Designing a nanobody against the Clp R domain of ClpB

How do you cover a greasy patch that has charged and polar groups all around it? That is the problem at this site on the Clp R domain of the chaperone ClpB from Chlamydia trachomatis serovar D. Every structure and binding outcome here comes from computation, not from measurement.

The target sequence: MEKFSDAVSEALEKAFELAKNSKHSYVTENHLLKSLLQNPGSLFCLVIKDVHGNLGLLTSAVDDALRREPTVVEGTAVASPSPSLQQLLLNAHQEARSMGDEYLSGDHLLLAFWRSTKEPFASWRKTVKTTSEALKELITKLRQG

The starting nanobody: EVQLVESGGGLVQPGGSLRLSCAASGFIFSLFAMGWFRQAPGQEREFVALINRLIGITDYEDSAKGRFTISRDNAKNTVYLQMNSLKPEDTGVYFCAADRRGGSEPKDFIYWGQGTQVTVSS

Folding the sequences together gives this model.
Amino acid sequence: MEKFSDAVSEALEKAFELAKNSKHSYVTENHLLKSLLQNPGSLFCLVIKDVHGNLGLLTSAVDDALRREPTVVEGTAVASPSPSLQQLLLNAHQEARSMGDEYLSGDHLLLAFWRSTKEPFASWRKTVKTTSEALKELITKLRQG
Amino acid sequence: EVQLVESGGGLVQPGGSLRLSCAASGFIFSLFAMGWFRQAPGQEREFVALINRLIGITDYEDSAKGRFTISRDNAKNTVYLQMNSLKPEDTGVYFCAADRRGGSEPKDFIYWGQGTQVTVSS
Repeated sequence: MEKFSDAVSEALEKAFELAKNSKHSYVTENHLLKSLLQNPGSLFCLVIKDVHGNLGLLTSAVDDALRREPTVVEGTAVASPSPSLQQLLLNAHQEARSMGDEYLSGDHLLLAFWRSTKEPFASWRKTVKTTSEALKELITKLRQG
Repeated sequence: EVQLVESGGGLVQPGGSLRLSCAASGFIFSLFAMGWFRQAPGQEREFVALINRLIGITDYEDSAKGRFTISRDNAKNTVYLQMNSLKPEDTGVYFCAADRRGGSEPKDFIYWGQGTQVTVSS
């Protein structure tokens, strides 16, 4: 049974509210990313800081992408998860399973984002000097310490 | 107000099929796990099937495996139970349930529907 950590659950709820308040018909990986970035104390953000990722640059790029998202003119504003968000969550679930974890957490999401081809994250991560393998090793060490 | 409304029950012969539906409102459907439970007369509610939130991983009680399929349509806020190869033992009231996490026991679910009767009789 897949379980989300409390932090991931909160981020997903905020992502759905963001899409609703923005009148977007889909909740995308960028809505989730925005929600994660709004909590700088989260595991997701802390790992990015450890690899010297520029959170300000990422935040600005995500905000630009969300401004370009088409809005719904009329009707109920209950947003649906996009296919790309569902694929991202499936990939993160697979990372959690491969690591023997019961809960899907911010570190698994980060590993899934590192594999994503979706913008702006795909271009932003090229500014960070790390590989997917090195990131996974860092995460493993942090869990021990 | 949270509402779960089941439909699709009825009388069917052994070997027959039914498709149950449960329409949900009052919560963000995509963020909830959905389940089906069955209660025969004089029995406790028993787990039938579960589908988790967002990713849609499923779980079934042993006798349902291979015969029943749980699915969800997040755009319609609806969860389904396709029941094939029905047996008299499947007779009971079928309840839709919802919770952020869910599980295989009634206590794992906070929201419940009113139930729909399924009768498998020759």

Numbering runs sequentially along each chain, with no antibody scheme. The target's helices offer hydrophobic L12, F16, L89 and L90 alongside S9, E13, Q86 and H93, while its loops supply M1 through F4 and P81. Each candidate makes changes to the incumbent, the best binder so far.

1. We begin with S30V/N52Y/R53I. In CDR1, S30 rests on the target's F16 and P81. In CDR2, N52 touches target M1, while R53 touches F4 and hydrogen-bonds to S9. The predicted verdict is about neutral, and the incumbent stays. No reliable pose emerges to explain the tie.

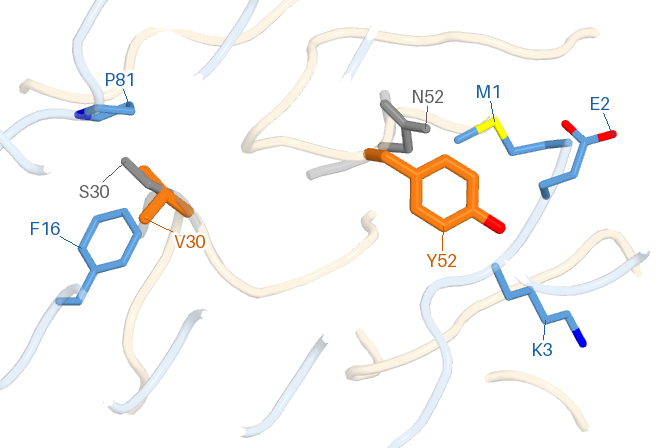
S30V/N52Y near target M1, F16 and P81, with old side chains gray, new ones orange and target residues blue. In every panel, a dashed line is a polar contact in that particular model; the text follows the consensus of the predictions, so the two can differ.

2. I28D/N52K/I57S replaces residues touching the target's F16, M1 and H93, respectively. The modelled interface is less stable, so we keep the incumbent. The pose is uncertain, but trading two isoleucines for polar residues may sacrifice hydrophobic contact.

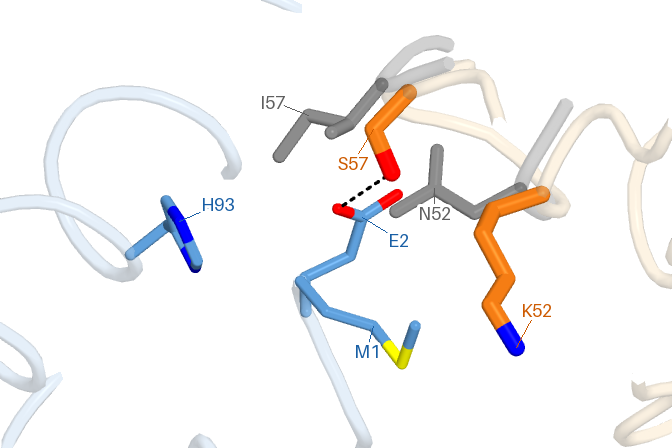
N52K/I57S with target M1, E2 and H93.

3. The binder is altered by L50W/I55L/R101T. L50 lies against target M1, I55 meets E2, L89 and L90, and R101 in CDR3 forms a salt bridge with D6. The predicted grip loosens, and the changes are dropped. Losing the charge pair could matter, though there is no dependable pose to consult.

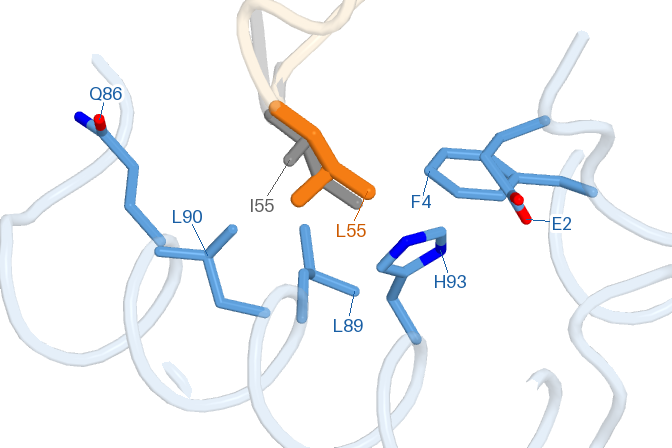
I55L among target E2, L89, L90 and H93.

4. Now take S30G/R53S/I57L, where S30 meets target F16 and P81, R53 meets F4 and S9, and I57 meets H93. Computed binding worsens, and the incumbent stands. The geometry is unresolved, but glycine and serine may leave some of the surface uncovered.

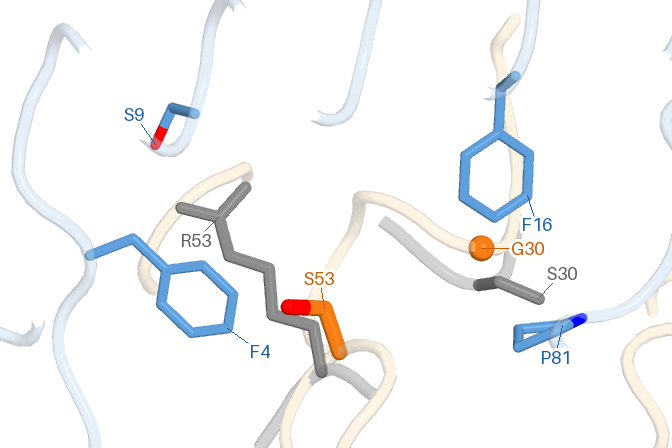
R53S/S30G with target F4, S9, F16 and P81.

5. I28W/R53W/I55N changes the residue on target F16, the one on F4 and S9, and the one on E2, L89 and L90. The interface is predicted to be worse than the incumbent's, which we retain. With no trustworthy pose, we can only suspect that the tryptophans are too bulky or that asparagine suits the leucines poorly.

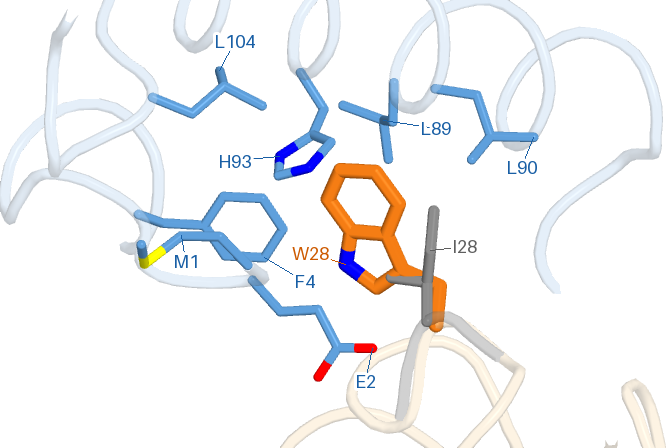
I28W, with the old binder laid onto the new pose, and target M1, F4, L89 and H93.

6. In S30Y/N52H/R100I, the old serine touches target F16 and P81, the asparagine touches M1, and the arginine pairs with E13. This variant's grip is expected to loosen, so it is set aside. Its placement is unclear, but isoleucine cannot form that salt bridge, a plausible cost.

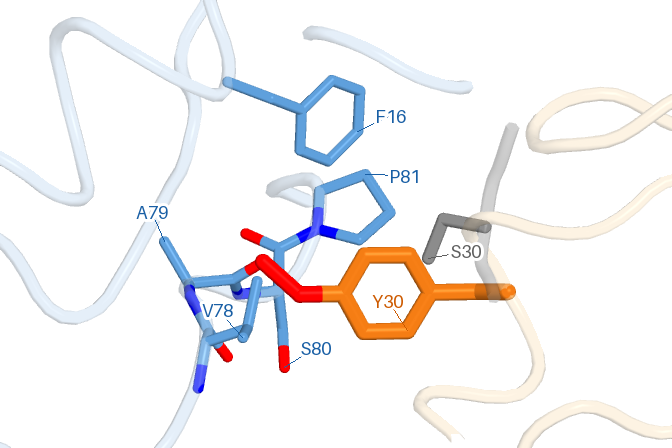
S30Y near target F16, V78 and P81.

7. I28T/S30D changes two CDR1 neighbors of target F16, with S30 also reaching P81. The computed verdict is unfavorable, and the starting design stays. No pose is convincing, although putting a carboxylate beside those nonpolar rings could carry a desolvation penalty.

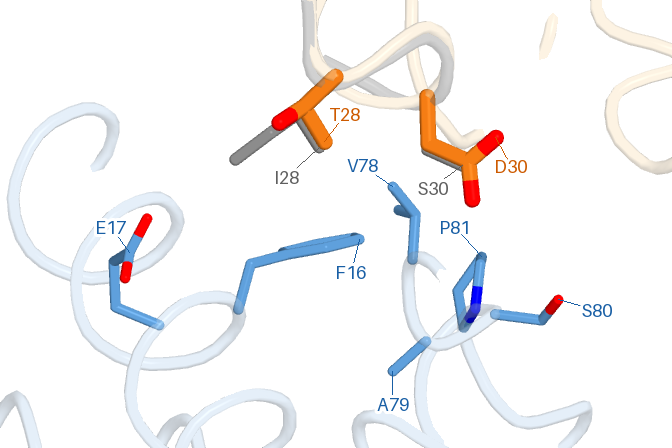
S30D/I28T with target F16, E17 and P81.

8. R53Q/L54I/I57L lies wholly in CDR2. R53 contacts target F4 and S9, L54 sits among F4, L12, F16, P81 and L89, and I57 touches H93. The modelled interface is far more stable, and this becomes the incumbent. The pose shifts. Q53 keeps target F4 but lets go of S9. I54 gives up only F4 and adds a backbone hydrogen bond to Q86, while L57 spans M1, L90 and H93. Elsewhere, binder L31 reaches target L12, N52 hydrogen-bonds to H93, and R101 pairs backbone to backbone with F4, though S30 loses P81. The gain probably reflects a better seating of all three loops, and no single change can claim it.

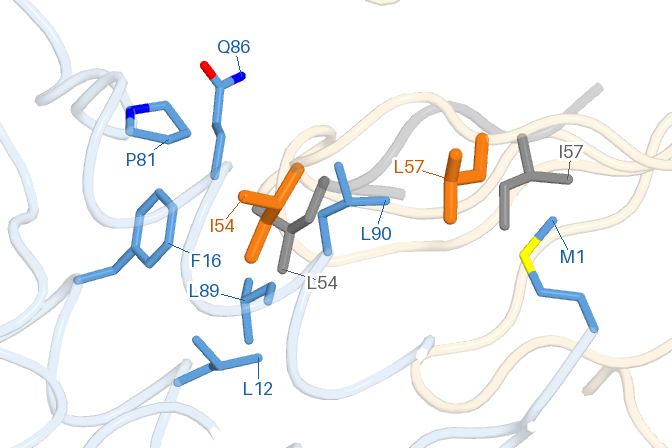
L54I/I57L among target M1, L12, F16, P81, Q86, L89 and L90.

9. Next the binder receives I28T/S30L/I110E. S30 touches target F16, while neither I28 nor I110 in CDR3 has a lasting contact in this pose. The predicted grip is about as it was, so the incumbent remains. L30 still touches F16 and the other two stay unengaged, which may be why so little happens.

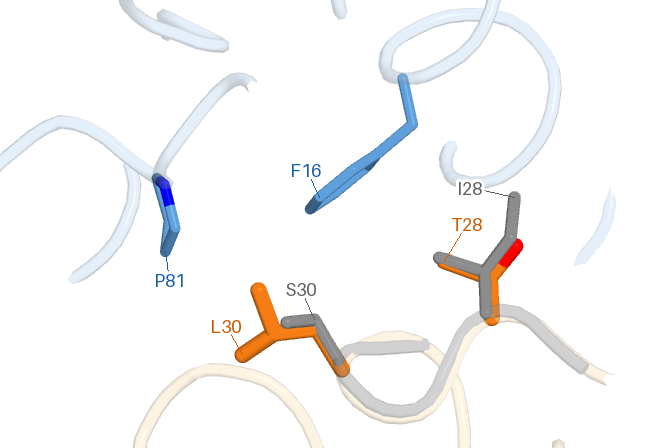
S30L/I28T with target F16 and P81.

10. Consider I54F/R100L/R101K. I54 occupies the target's hydrophobic patch and bonds to Q86, R100 holds S9 and E13, and R101 binds the backbone of F4. Predicted binding worsens sharply, and nothing is kept. There is no reliable pose, but crowding by phenylalanine and loss of the salt bridge are both reasonable suspects.

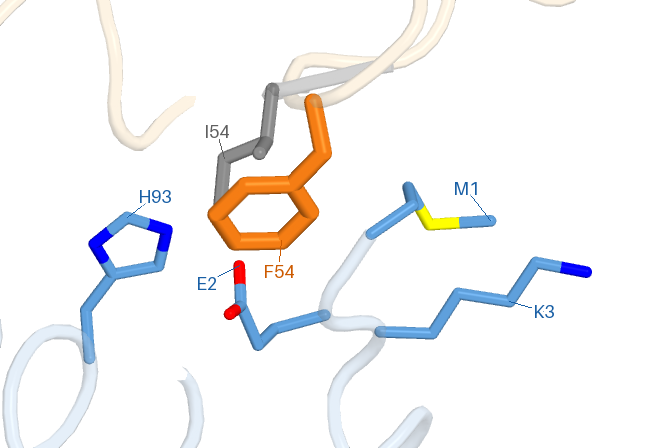
I54F, with the old binder laid onto the new pose, and target M1, E2, K3 and H93.

11. With S30L/D99S/R101S, we replace the serine on target F16, an aspartate with no regular target partner, and the arginine bonded to F4's backbone. The computed interface is better than the incumbent's, and all three changes carry forward. L30 covers target F16 and P81, S99 stays unengaged, and S101 keeps the backbone bond, which needs no long side chain. Binder D59 gains a hydrogen bond to the backbone of target M1, while I54 loses its bond to Q86. Wider packing may help, but S30L also appears in the tie of candidate 9, so its companions probably matter.

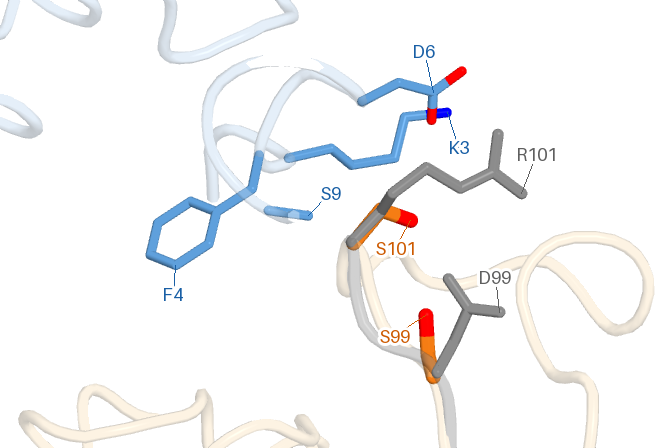
R101S/D99S near target K3, F4, D6 and S9.

12. In I28T/P106V, I28 only grazes target V78, and P106 in CDR3 has no consistent contact. The predicted grip tightens slightly, making this the incumbent. Neither new residue holds on to the target, so the contacts do not explain the small gain.

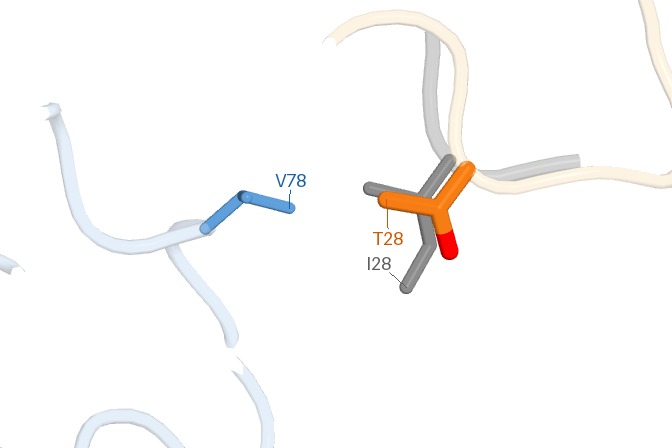
I28T with target V78.

13. Look at L30M/L31R. L30 lies on target F16 and P81, and L31 on L12, E13 and F16. The predicted verdict is unfavorable, and both leucines stay. M30 keeps its partners and, like binder T28, picks up target V78. R31 retains E13 and F16 and hydrogen-bonds to the E13 backbone, but loses L12. Perhaps the additions cannot repay placing a charge by the hydrophobic patch without a salt bridge.

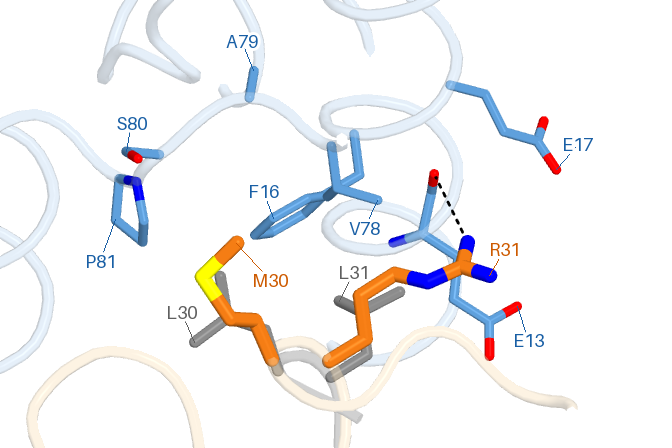
L30M/L31R with target E13, F16, V78 and P81.

14. In I54Y/D59V/S101I, I54 starts against target L12, F16, P81 and L89, D59 touches and hydrogen-bonds to M1, and S101 binds F4's backbone. The modelled interface is less stable, and the incumbent holds. Y54 gains target L85 and a backbone bond to Q86 but leaves F16, which binder T28 now touches. V59 meets M1 without the hydrogen bond, and I101 adds packing against K3 and F4. Binder L31 loses target L12, and R100 loses its bond to S9. The new contacts seem to be worth less than those they displace.

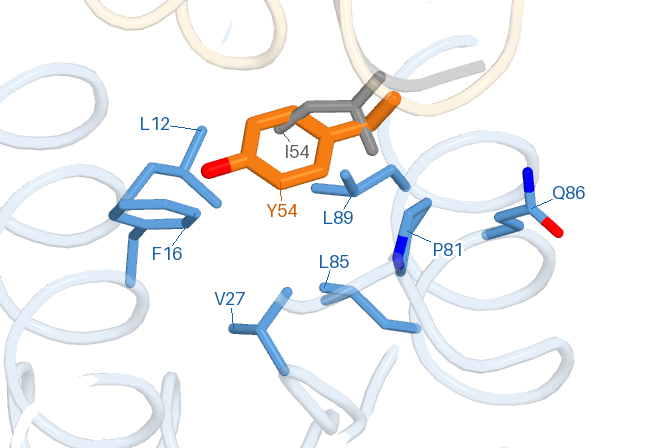
I54Y among target L12, F16, P81, L85, Q86 and L89.

15. The binder is altered by L30I/R100Y/G102Y. L30 covers target F16 and P81, R100 engages S9 and E13, and G102 just brushes K3. The expected grip loosens greatly, and the changes are discarded. The pose is undetermined, but the salt bridge is again removed, and replacing glycine may also strain CDR3.

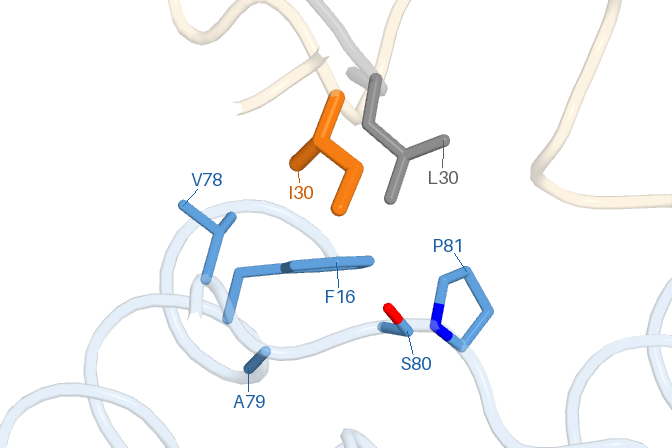
L30I near target F16, V78 and P81.

The best design overall is candidate 12, which carries I28T/S30L/R53Q/L54I/I57L/D99S/R101S/P106V. It is predicted to bind far better than the start, through a confidently modelled interface.

Its sequence: EVQLVESGGGLVQPGGSLRLSCAASGFTFLLFAMGWFRQAPGQEREFVALINQIIGLTDYEDSAKGRFTISRDNAKNTVYLQMNSLKPEDTGVYFCAASRSGGSEVKDFIYWGQGTQVTVSS

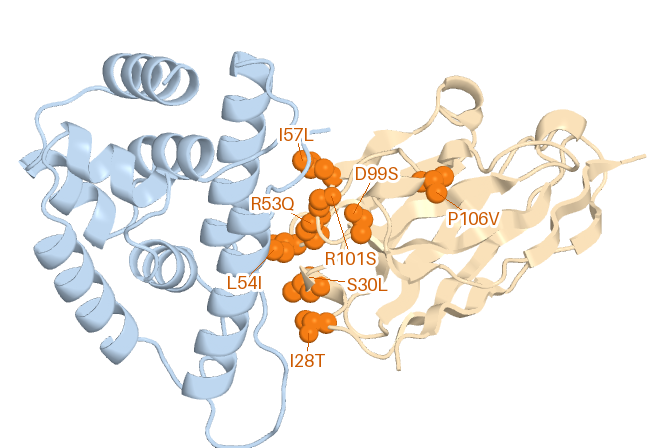
The final complex, with the target pale blue, the binder pale orange and side chains that differ from the start as orange spheres.

So what does this target want? The predictions favor medium-sized aliphatic side chains over its hydrophobic surface: binder L30, L31 and I54 around target F16, and binder I55 and L57 along the helix bearing L89 and L90. Binder Q53 covers target F4.

Around that core, they favor matched polar partners. Binder N52 hydrogen-bonds to target H93 and binder D59 to the backbone of M1, while binder R100 and D108 form salt bridges with target E13 and K3, respectively. Binder position 101 holds F4 through its backbone, so serine is enough there.

The predictions argue against aromatic rings at binder position 54, charges at 30 or 31, and giving up R100, since every candidate that replaces it fares worse. Each of those changes comes bundled with others, so treat these warnings as inferences about what the site prefers.